# Shaping a nanobody against a DUF2247 family protein

Target, a DUF2247 family protein from Pseudomonadota (possibly one domain of it): MRSQSDILEDIANFKPMAGSWLPLDNLLNELWLAGEPSVSILPTLFGVFERFPADDGAGVLWSIVHGVEALPYNYEPLLRESYSRTPSEMARIMLARLAKSSGAA

Starting nanobody: EVQLVESGGGVVQPGGSLRLSCAASGFTSSEDTNYWYRQAAGIERELIASIYYNDKTDYVKSVKGRFTISRDNSENTMYLQMNSLRAEDTGLYYCAKFHFPRFGRRRRRPGIYLYWGQGTLVTVSS

Predicted structure:
Amino acid sequence: MRSQSDILEDIANFKPMAGSWLPLDNLLNELWLAGEPSVSILPTLFGVFERFPADDGAGVLWSIVHGVEALPYNYEPLLRESYSRTPSEMARIMLARLAKSSGAA
Amino acid sequence: EVQLVESGGGVVQPGGSLRLSCAASGFTSSEDTNYWYRQAAGIERELIASIYYNDKTDYVKSVKGRFTISRDNSENTMYLQMNSLRAEDTGLYYCAKFHFPRFGRRRRRPGIYLYWGQGTLVTVSS
């Protein structure tokens, strides 16, 4: 079983090879199954949005959206910081979803 | 009450086709990621195809161009169309659903979870 920090390092270094996002999907699934992730994972996950600001990762980046929304953390401040740093389509979508939910969290 | 049930496995000759189905019940959300995995004897279970929230799909190299994942949300059913089958495609095929329950004031279920079907056997026999 790999540590959370080893998994996050691989996520932070991910680049799609030949257009494939499956390795990122595998890393994200490994992260979700490793136990309850700490709030400290959020900068790395939102960093993926920042590195690929026009992309949805062939759908894989929805795992980040849904996974973060399932966690018991107030992610909004970090998400807004990420968007401010590097506007990304997935962060914009996630902020819009947050506004629609009327602050349920 | 949450259940995934595969069907459609069987014996087929090389070059043949099969279509697998995965019926989902007891899930309250369609925002999950859906997968097909397979397991040959003596090998770890392998992801082979995925379909994401926005209906985009991806495949491992060994099946790309031969297998097609799809779903019908109105029937809560996912499919795997397998064409040009080879002997190395023999194995137990599982559907899986990565479920992301929405967080709320009271959590009634465990957090993020991966649900599995029981599997359907595909045998490609020369």
């Amino acid at each position: 079983m790999r540590s959370q920090s080893d998994i996050l390092e691989d996520i932070a270094n991910f680049k799609p090879m030949a257009g494939s996002w499956l390795p990122l999907d595998n890393l994200l699934n490994e992260l979700w199954l490793a136990g309850e992730p700490s709030v400290s994972i959020l900068p790395t996950l939102f960093g993926v949005f920042e590195r690929f600001p026009a992309d949805d990762g062939a759908g894989v980046l929805w795992s980040i959206v849904h996974g973060v929304e399932a966690l018991p953390y107030n992610y909004e401040p970090l998400l807004r910081e990420s968007y401010s740093r590097t506007p990304s389509e997935m962060a914009r979508i996630m902020l819009a979803r947050l506004a629609k939910s009327s602050g349920a969290a | 009450e949450v259940q995934l049930v595969e069907s459609g496995g069987g014996v087929v000759q090389p070059g043949g086709s099969l279509r697998l189905s995965c019926a989902a019940s007891g899930f309250t959300s369609s925002e999950d990621t859906n997968y097909w995995y397979r397991q040959a004897a003596g090998i770890e279970r392998e992801l082979i195809a995925s379909i994401y929230y926005n209906d985009k799909t991806d495949y491992v190299k060994s099946v790309k161009g031969r297998f097609t994942i799809s779903r019908d949300n109105s029937e809560n059913t996912m499919y795997l169309q397998m064409n040009s089958l080879r002997a190395e495609d023999t194995g137990l095929y599982y559907c899986a659903k990565f479920h992301f329950p929405r967080f709320g004031r009271r959590r009634r279920r465990p957090g993020i979870y991966l649900y599995w079907g029981q599997g359907t056997l595909v045998t490609v026999s020369s």

The site is mostly helical, taking in target L22 to L33 and V60 to A70, along with nearby loops and target R97. Residues belong to the binder unless marked as the target's, and numbering is sequential along each chain, not by an antibody scheme. All structures and binding outcomes here are computed, not measured.

## CDR2 and the neighbouring loops

Q: Y52 hydrogen-bonds to target D25, F98 rests on target N29, W32 and L33, G104 has no steady contact, and R107 grazes target A70 and P72. Is Y52R/F98N/G104L/R107Y predicted to bind more strongly?

A: No, it is predicted far weaker. R52 forms a salt bridge with target D25 and N98 hydrogen-bonds to target N29, but the pose shifts and contacts with target H66 are lost. Losing hydrophobic packing at 98 may contribute, though no replacement is isolated.

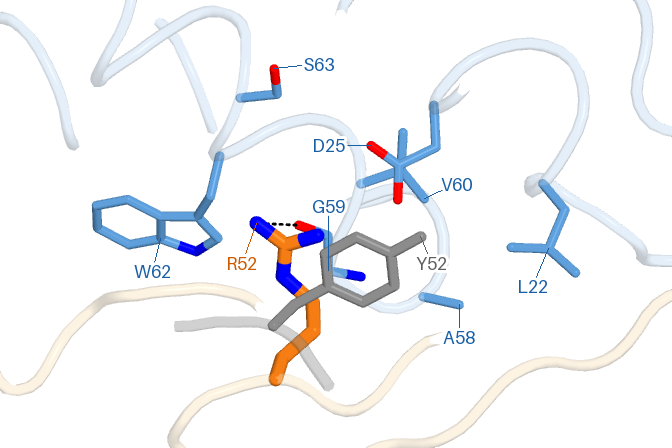
Y52R near target D25, G59 and V60, with the old side chain gray, the new one orange and target residues blue. Dashes in these pictures mark polar contacts in a single prediction; the text counts only contacts that most of the models share.

Q: E31 contacts target H66 and forms a salt bridge with target R97, while Y53 lies against target W62 and H66. Is E31D/Y53H enhancing, neutral or detrimental to modelled affinity?

A: Detrimental. D31 keeps target H66 but loses the salt bridge, probably because it is shorter, and H53 keeps only target W62. Either loss may matter in this setting.

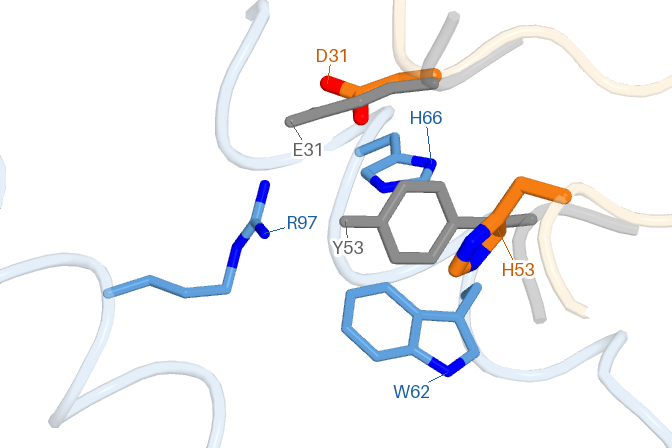
E31D/Y53H beside target W62, H66 and R97.

Q: N54 hydrogen-bonds to target D56, and E31 pairs with target R97. Is E31D/N54G predicted to be the better binder?

A: No, predicted worse. These interactions disappear, and new packing of R108 against target P72 apparently fails to compensate.

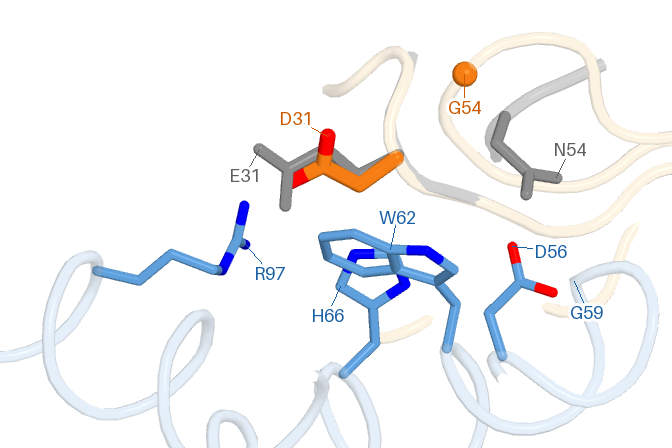
E31D/N54G with target D56, H66 and R97.

Q: D58 leans on target L22, and N54 bonds to target D56. Would ordering N54G/D58E be expected to give a better binder?

A: No, an equivalent one, so it is not kept. G54 has no steady contact and K56 leaves target A58, but E58 hydrogen-bonds to the backbone of target W21. The gain and losses may cancel.

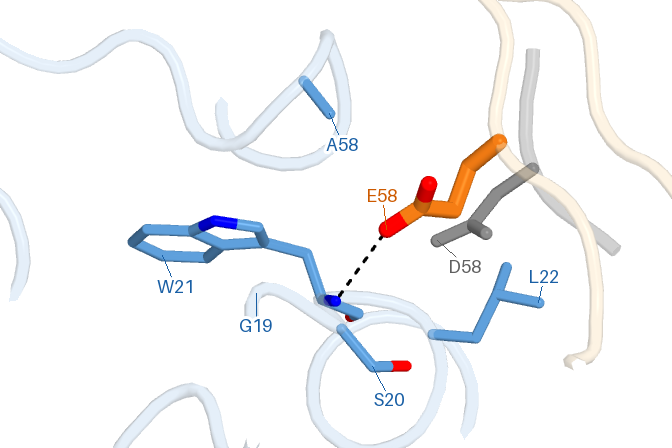
D58E near target W21, L22 and A58.

Q: Y52 bonds to target D25 and covers target G59 and V60, while R107 brushes target A70 and P72. Is Y52F/R107Q a stronger binder in the model?

A: No, it is predicted weaker. F52 preserves the packing but lacks the hydroxyl for the hydrogen bond, and Q107 has no lasting contact. The hydroxyl is the likelier cause, although the replacements are not separated.

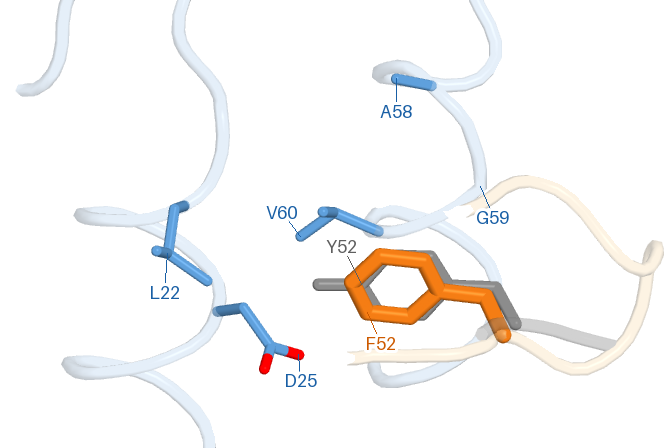
Y52F against target D25, G59 and V60.

Q: N54P replaces only the asparagine that bonds to target D56. Is its predicted effect enhancing, neutral or detrimental?

A: Detrimental. P54 makes no steady contact. Glycine also loses this bond yet is tolerated alongside D58E, so proline's restricted backbone may be part of the cost.

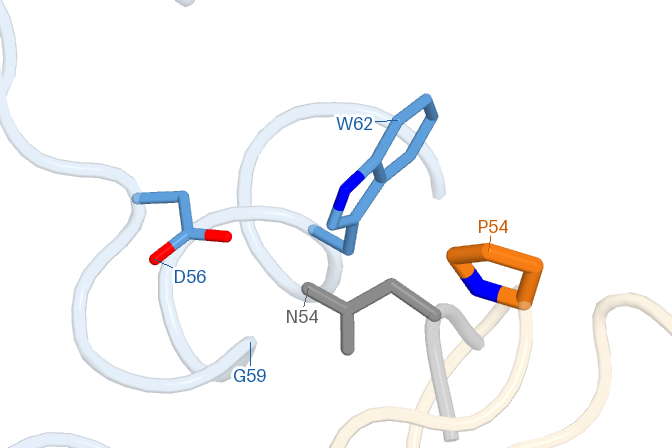
N54P near target D56, G59 and W62.

Q: D58 and, faintly, Y59 touch target L22. R102 sits near the like-charged target R97, and R107 skims target A70 and P72. Is D58V/Y59I/R102D/R107Y predicted to be better?

A: No, predicted far worse. The nanobody cannot be placed reliably on the target, so contacts cannot explain the result.

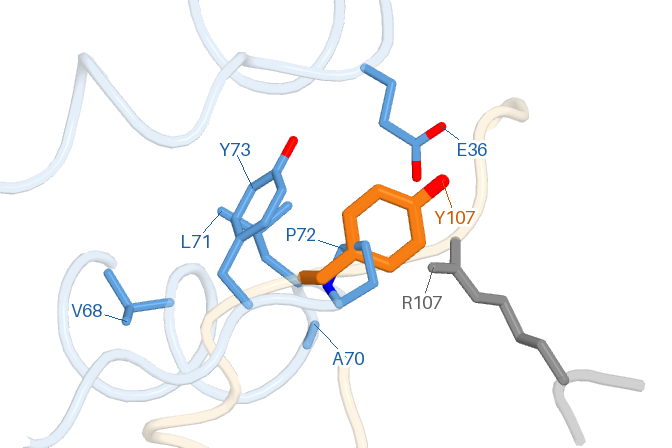
R107Y, laid onto the earlier design's pose, near target A70, L71 and P72.

Q: Y52 bonds to target D25, Y53 covers target W62 and H66, D58 meets target L22, and G104 has no steady partner. Would ordering Y52S/Y53Q/D58Y/G104M be expected to improve binding?

A: No, the prediction is far worse, again without a trustworthy bound arrangement. Removing the aromatic rings at 52 and 53 is a plausible but unproven cause. The starting sequence remains the working design.

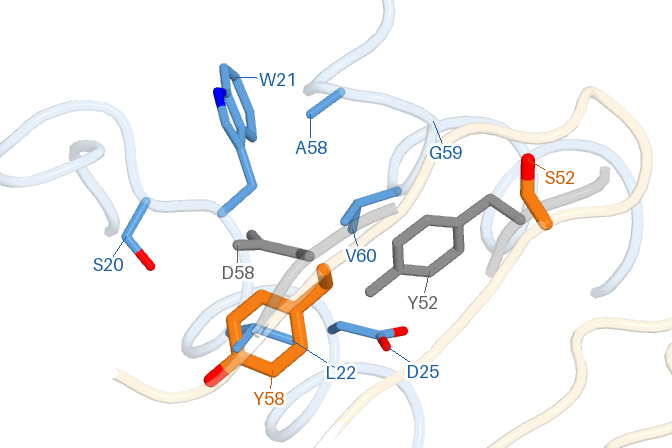
D58Y/Y52S, laid onto the earlier design's pose, near target L22, D25 and V60.

## Around target D25, N29 and S63

Q: T33, in CDR1, has no steady contact with the target. Is T33N predicted to be a stronger binder?

A: Yes, stronger, and it becomes the working design. N33 hydrogen-bonds to target S63, probably because its amide reaches farther than threonine's hydroxyl. R102 also gains a salt bridge with target E69 and a hydrogen bond to the backbone of target R97, so some benefit may be indirect.

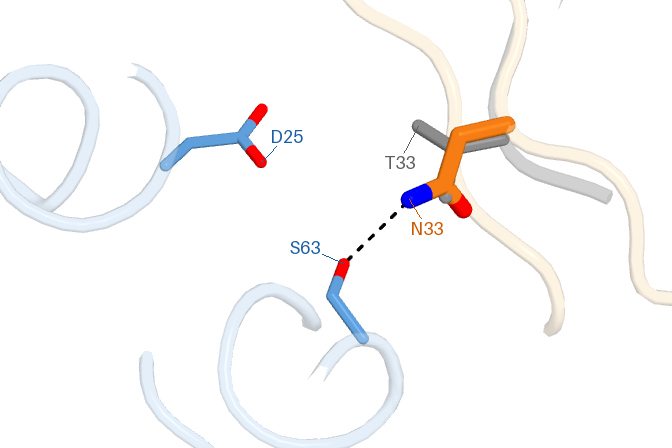
T33N with target D25 and S63.

Q: In CDR3, F98 lies on target N29, W32 and L33, while G104 is unengaged. Is F98M/G104R enhancing, neutral or detrimental to computed affinity?

A: Enhancing, and both replacements carry forward. M98 keeps target N29 and L33, while R104 finds no steady partner. L47 gains target N26 and D58 bonds to the backbone of target W21 and L22, although N54 and R102 lose hydrogen bonds. Flexible, nonpolar methionine may let the interface settle differently, but neither replacement can be credited alone.

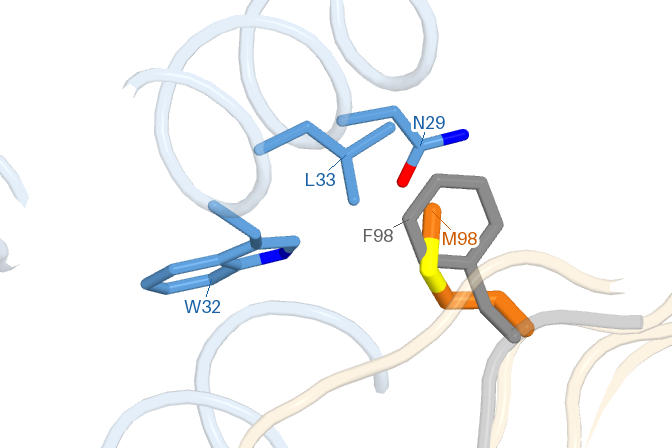
F98M beside target N29, W32 and L33.

Q: Y35, in CDR1, hydrogen-bonds to target D25 and N29. Is Y35V predicted to be the better binder?

A: No, predicted far worse. V35 has no stable contact. Valine lacks tyrosine's reach and hydroxyl, and this single replacement suggests that Y35 is an anchor.

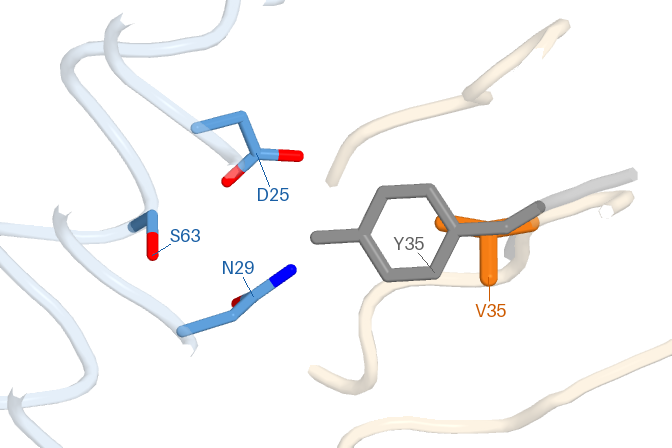
Y35V near target D25, N29 and S63.

## Around target S20, W62 and H66

Q: Y59, in CDR2, now hydrogen-bonds through its backbone to target S20. Would ordering Y59S be expected to give a better binder?

A: No, an equivalent one, and Y59 stays. S59 makes the same backbone bond, which suggests that the ring matters little.

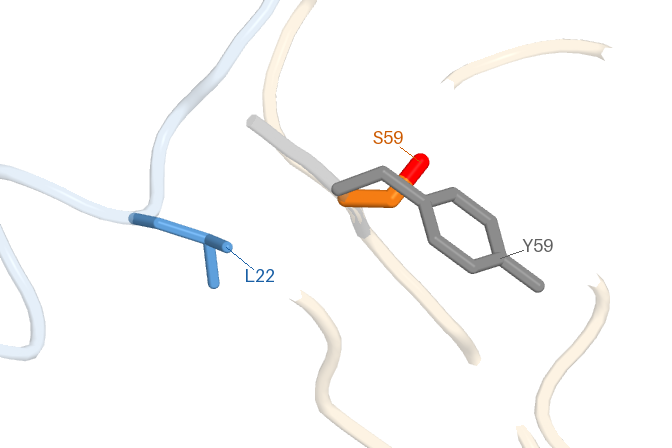
Y59S beside target L22.

Q: E31 pairs with target R97, Y53 covers target W62 and H66, D58 bonds to the backbone of target W21 and L22, and R107 has no steady contact. Is E31D/Y53H/D58E/R107P modelled as a stronger binder?

A: No, weaker. H53 keeps its packing and P107 stays unengaged. D31 adds a hydrogen bond to target H66 but loses its salt bridge, and E58 loses the bond to target L22. The links from Y59 to target S20 and from R102 to target E69 also suffer, so scattered polar losses may add up.

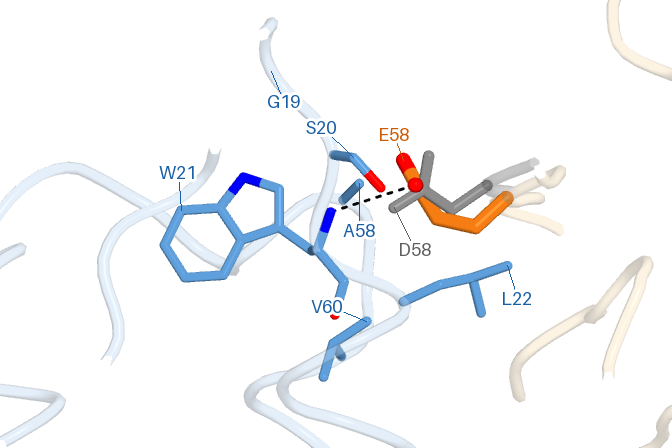
D58E near target S20, W21 and L22.

Q: E31 contacts target H66 and R97, and Y53 lies on target W62 and H66. N54 now only grazes target W62, as P101 does target A70. Is E31D/Y53H/N54G/P101V enhancing, neutral or detrimental to predicted affinity?

A: Enhancing, and all four enter the working design. D31 rests on target H66 and H53 on target W62, G54 is unengaged, and V101 still only brushes target A70. R102 regains its bond to the backbone of target R97, while M98 leaves target L33. These contacts do not explain the gain. P101V, the only previously untried replacement, might relax CDR3, but it is not tested alone.

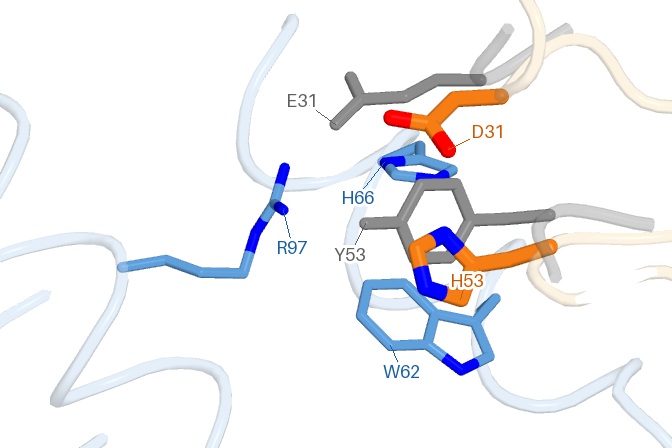
E31D/Y53H with target W62, H66 and R97.

## CDR3 around target W32 and A70

Q: R102 forms a salt bridge with target E69 and hydrogen-bonds to target R97 and S101. F103 bonds backbone to backbone with target E69 and covers target A70, L71 and P72. Is R102P/F103P predicted to be better?

A: No, predicted comparable, so it is not adopted. P102 only skims target E69 and A70, and P103 rests on target A70. The contacts do not explain why so much loss is tolerated. A stiffer loop, or less repulsion from target R97, might compensate.

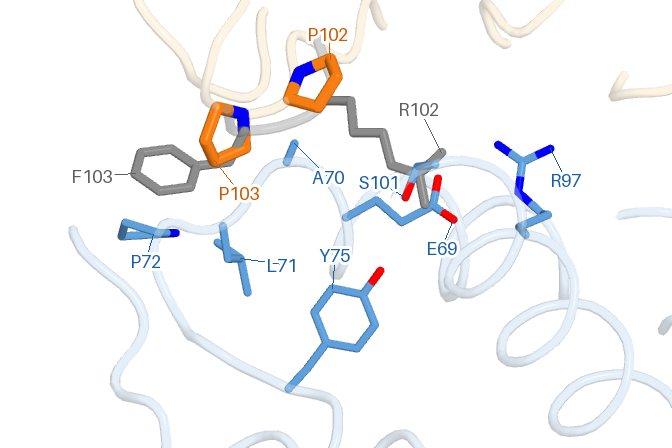
R102P/F103P near target E69, A70, P72 and R97.

Q: S50, in CDR2, lightly touches target L22, and I112 sits against target W32 and A70. Would ordering S50N/I112P be expected to give a better binder?

A: No, a far worse one is predicted. N50 packs against target L22 and bonds to target D25, while P112 keeps only target W32 and P110 leaves target L71. Proline may distort CDR3, or N50 may crowd the area around target D25; this design cannot distinguish them.

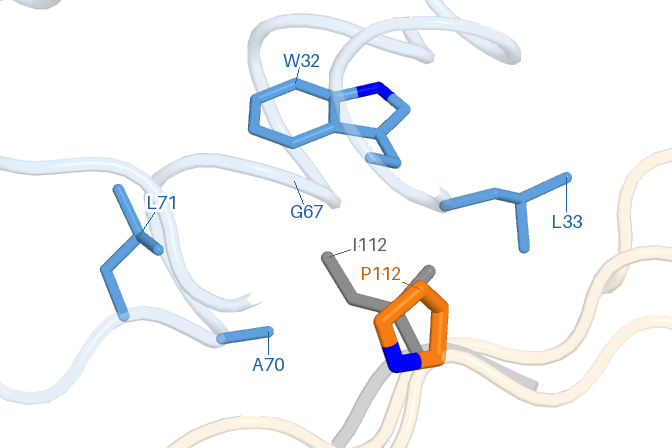
I112P beside target W32, A70 and L71.

## The whole interface

The best design carries E31D/T33N/Y53H/N54G/F98M/P101V/G104R. It is predicted to bind far better than the start, with a confidently modelled interface.

Final sequence: EVQLVESGGGVVQPGGSLRLSCAASGFTSSDDNNYWYRQAAGIERELIASIYHGDKTDYVKSVKGRFTISRDNSENTMYLQMNSLRAEDTGLYYCAKMHFVRFRRRRRRPGIYLYWGQGTLVTVSS

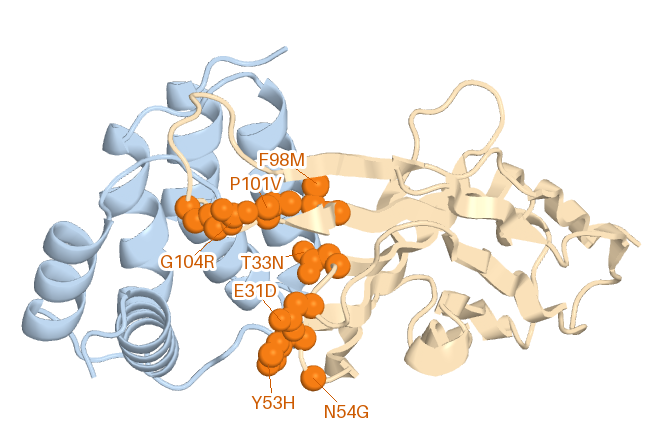
The final complex, with the target pale blue, the binder pale orange and side chains that differ from the start as orange spheres.

The predictions favor hydrogen-bonding side chains facing target D25, N29 and S63: tyrosine at 35, asparagine at 33 and, on less direct evidence, tyrosine at 52. At the edge, D58 suits the backbone of target W21 and L22, L47 covers target L22, and K56 pairs with target D56.

They also favor nonpolar CDR3 side chains, with M98, F100, I112 and L114 spread over target N29, W32, L33 and A70. Positions 59, 102 and 103 tolerate the serine and paired prolines tried there, while D31, H53 and G54 depend on the accompanying replacements.

The predictions argue against losing the tyrosines at 35 and 52, placing proline at 54, or combining S50N with I112P. A polar residue at 98 also deserves caution, though it appears only alongside other changes.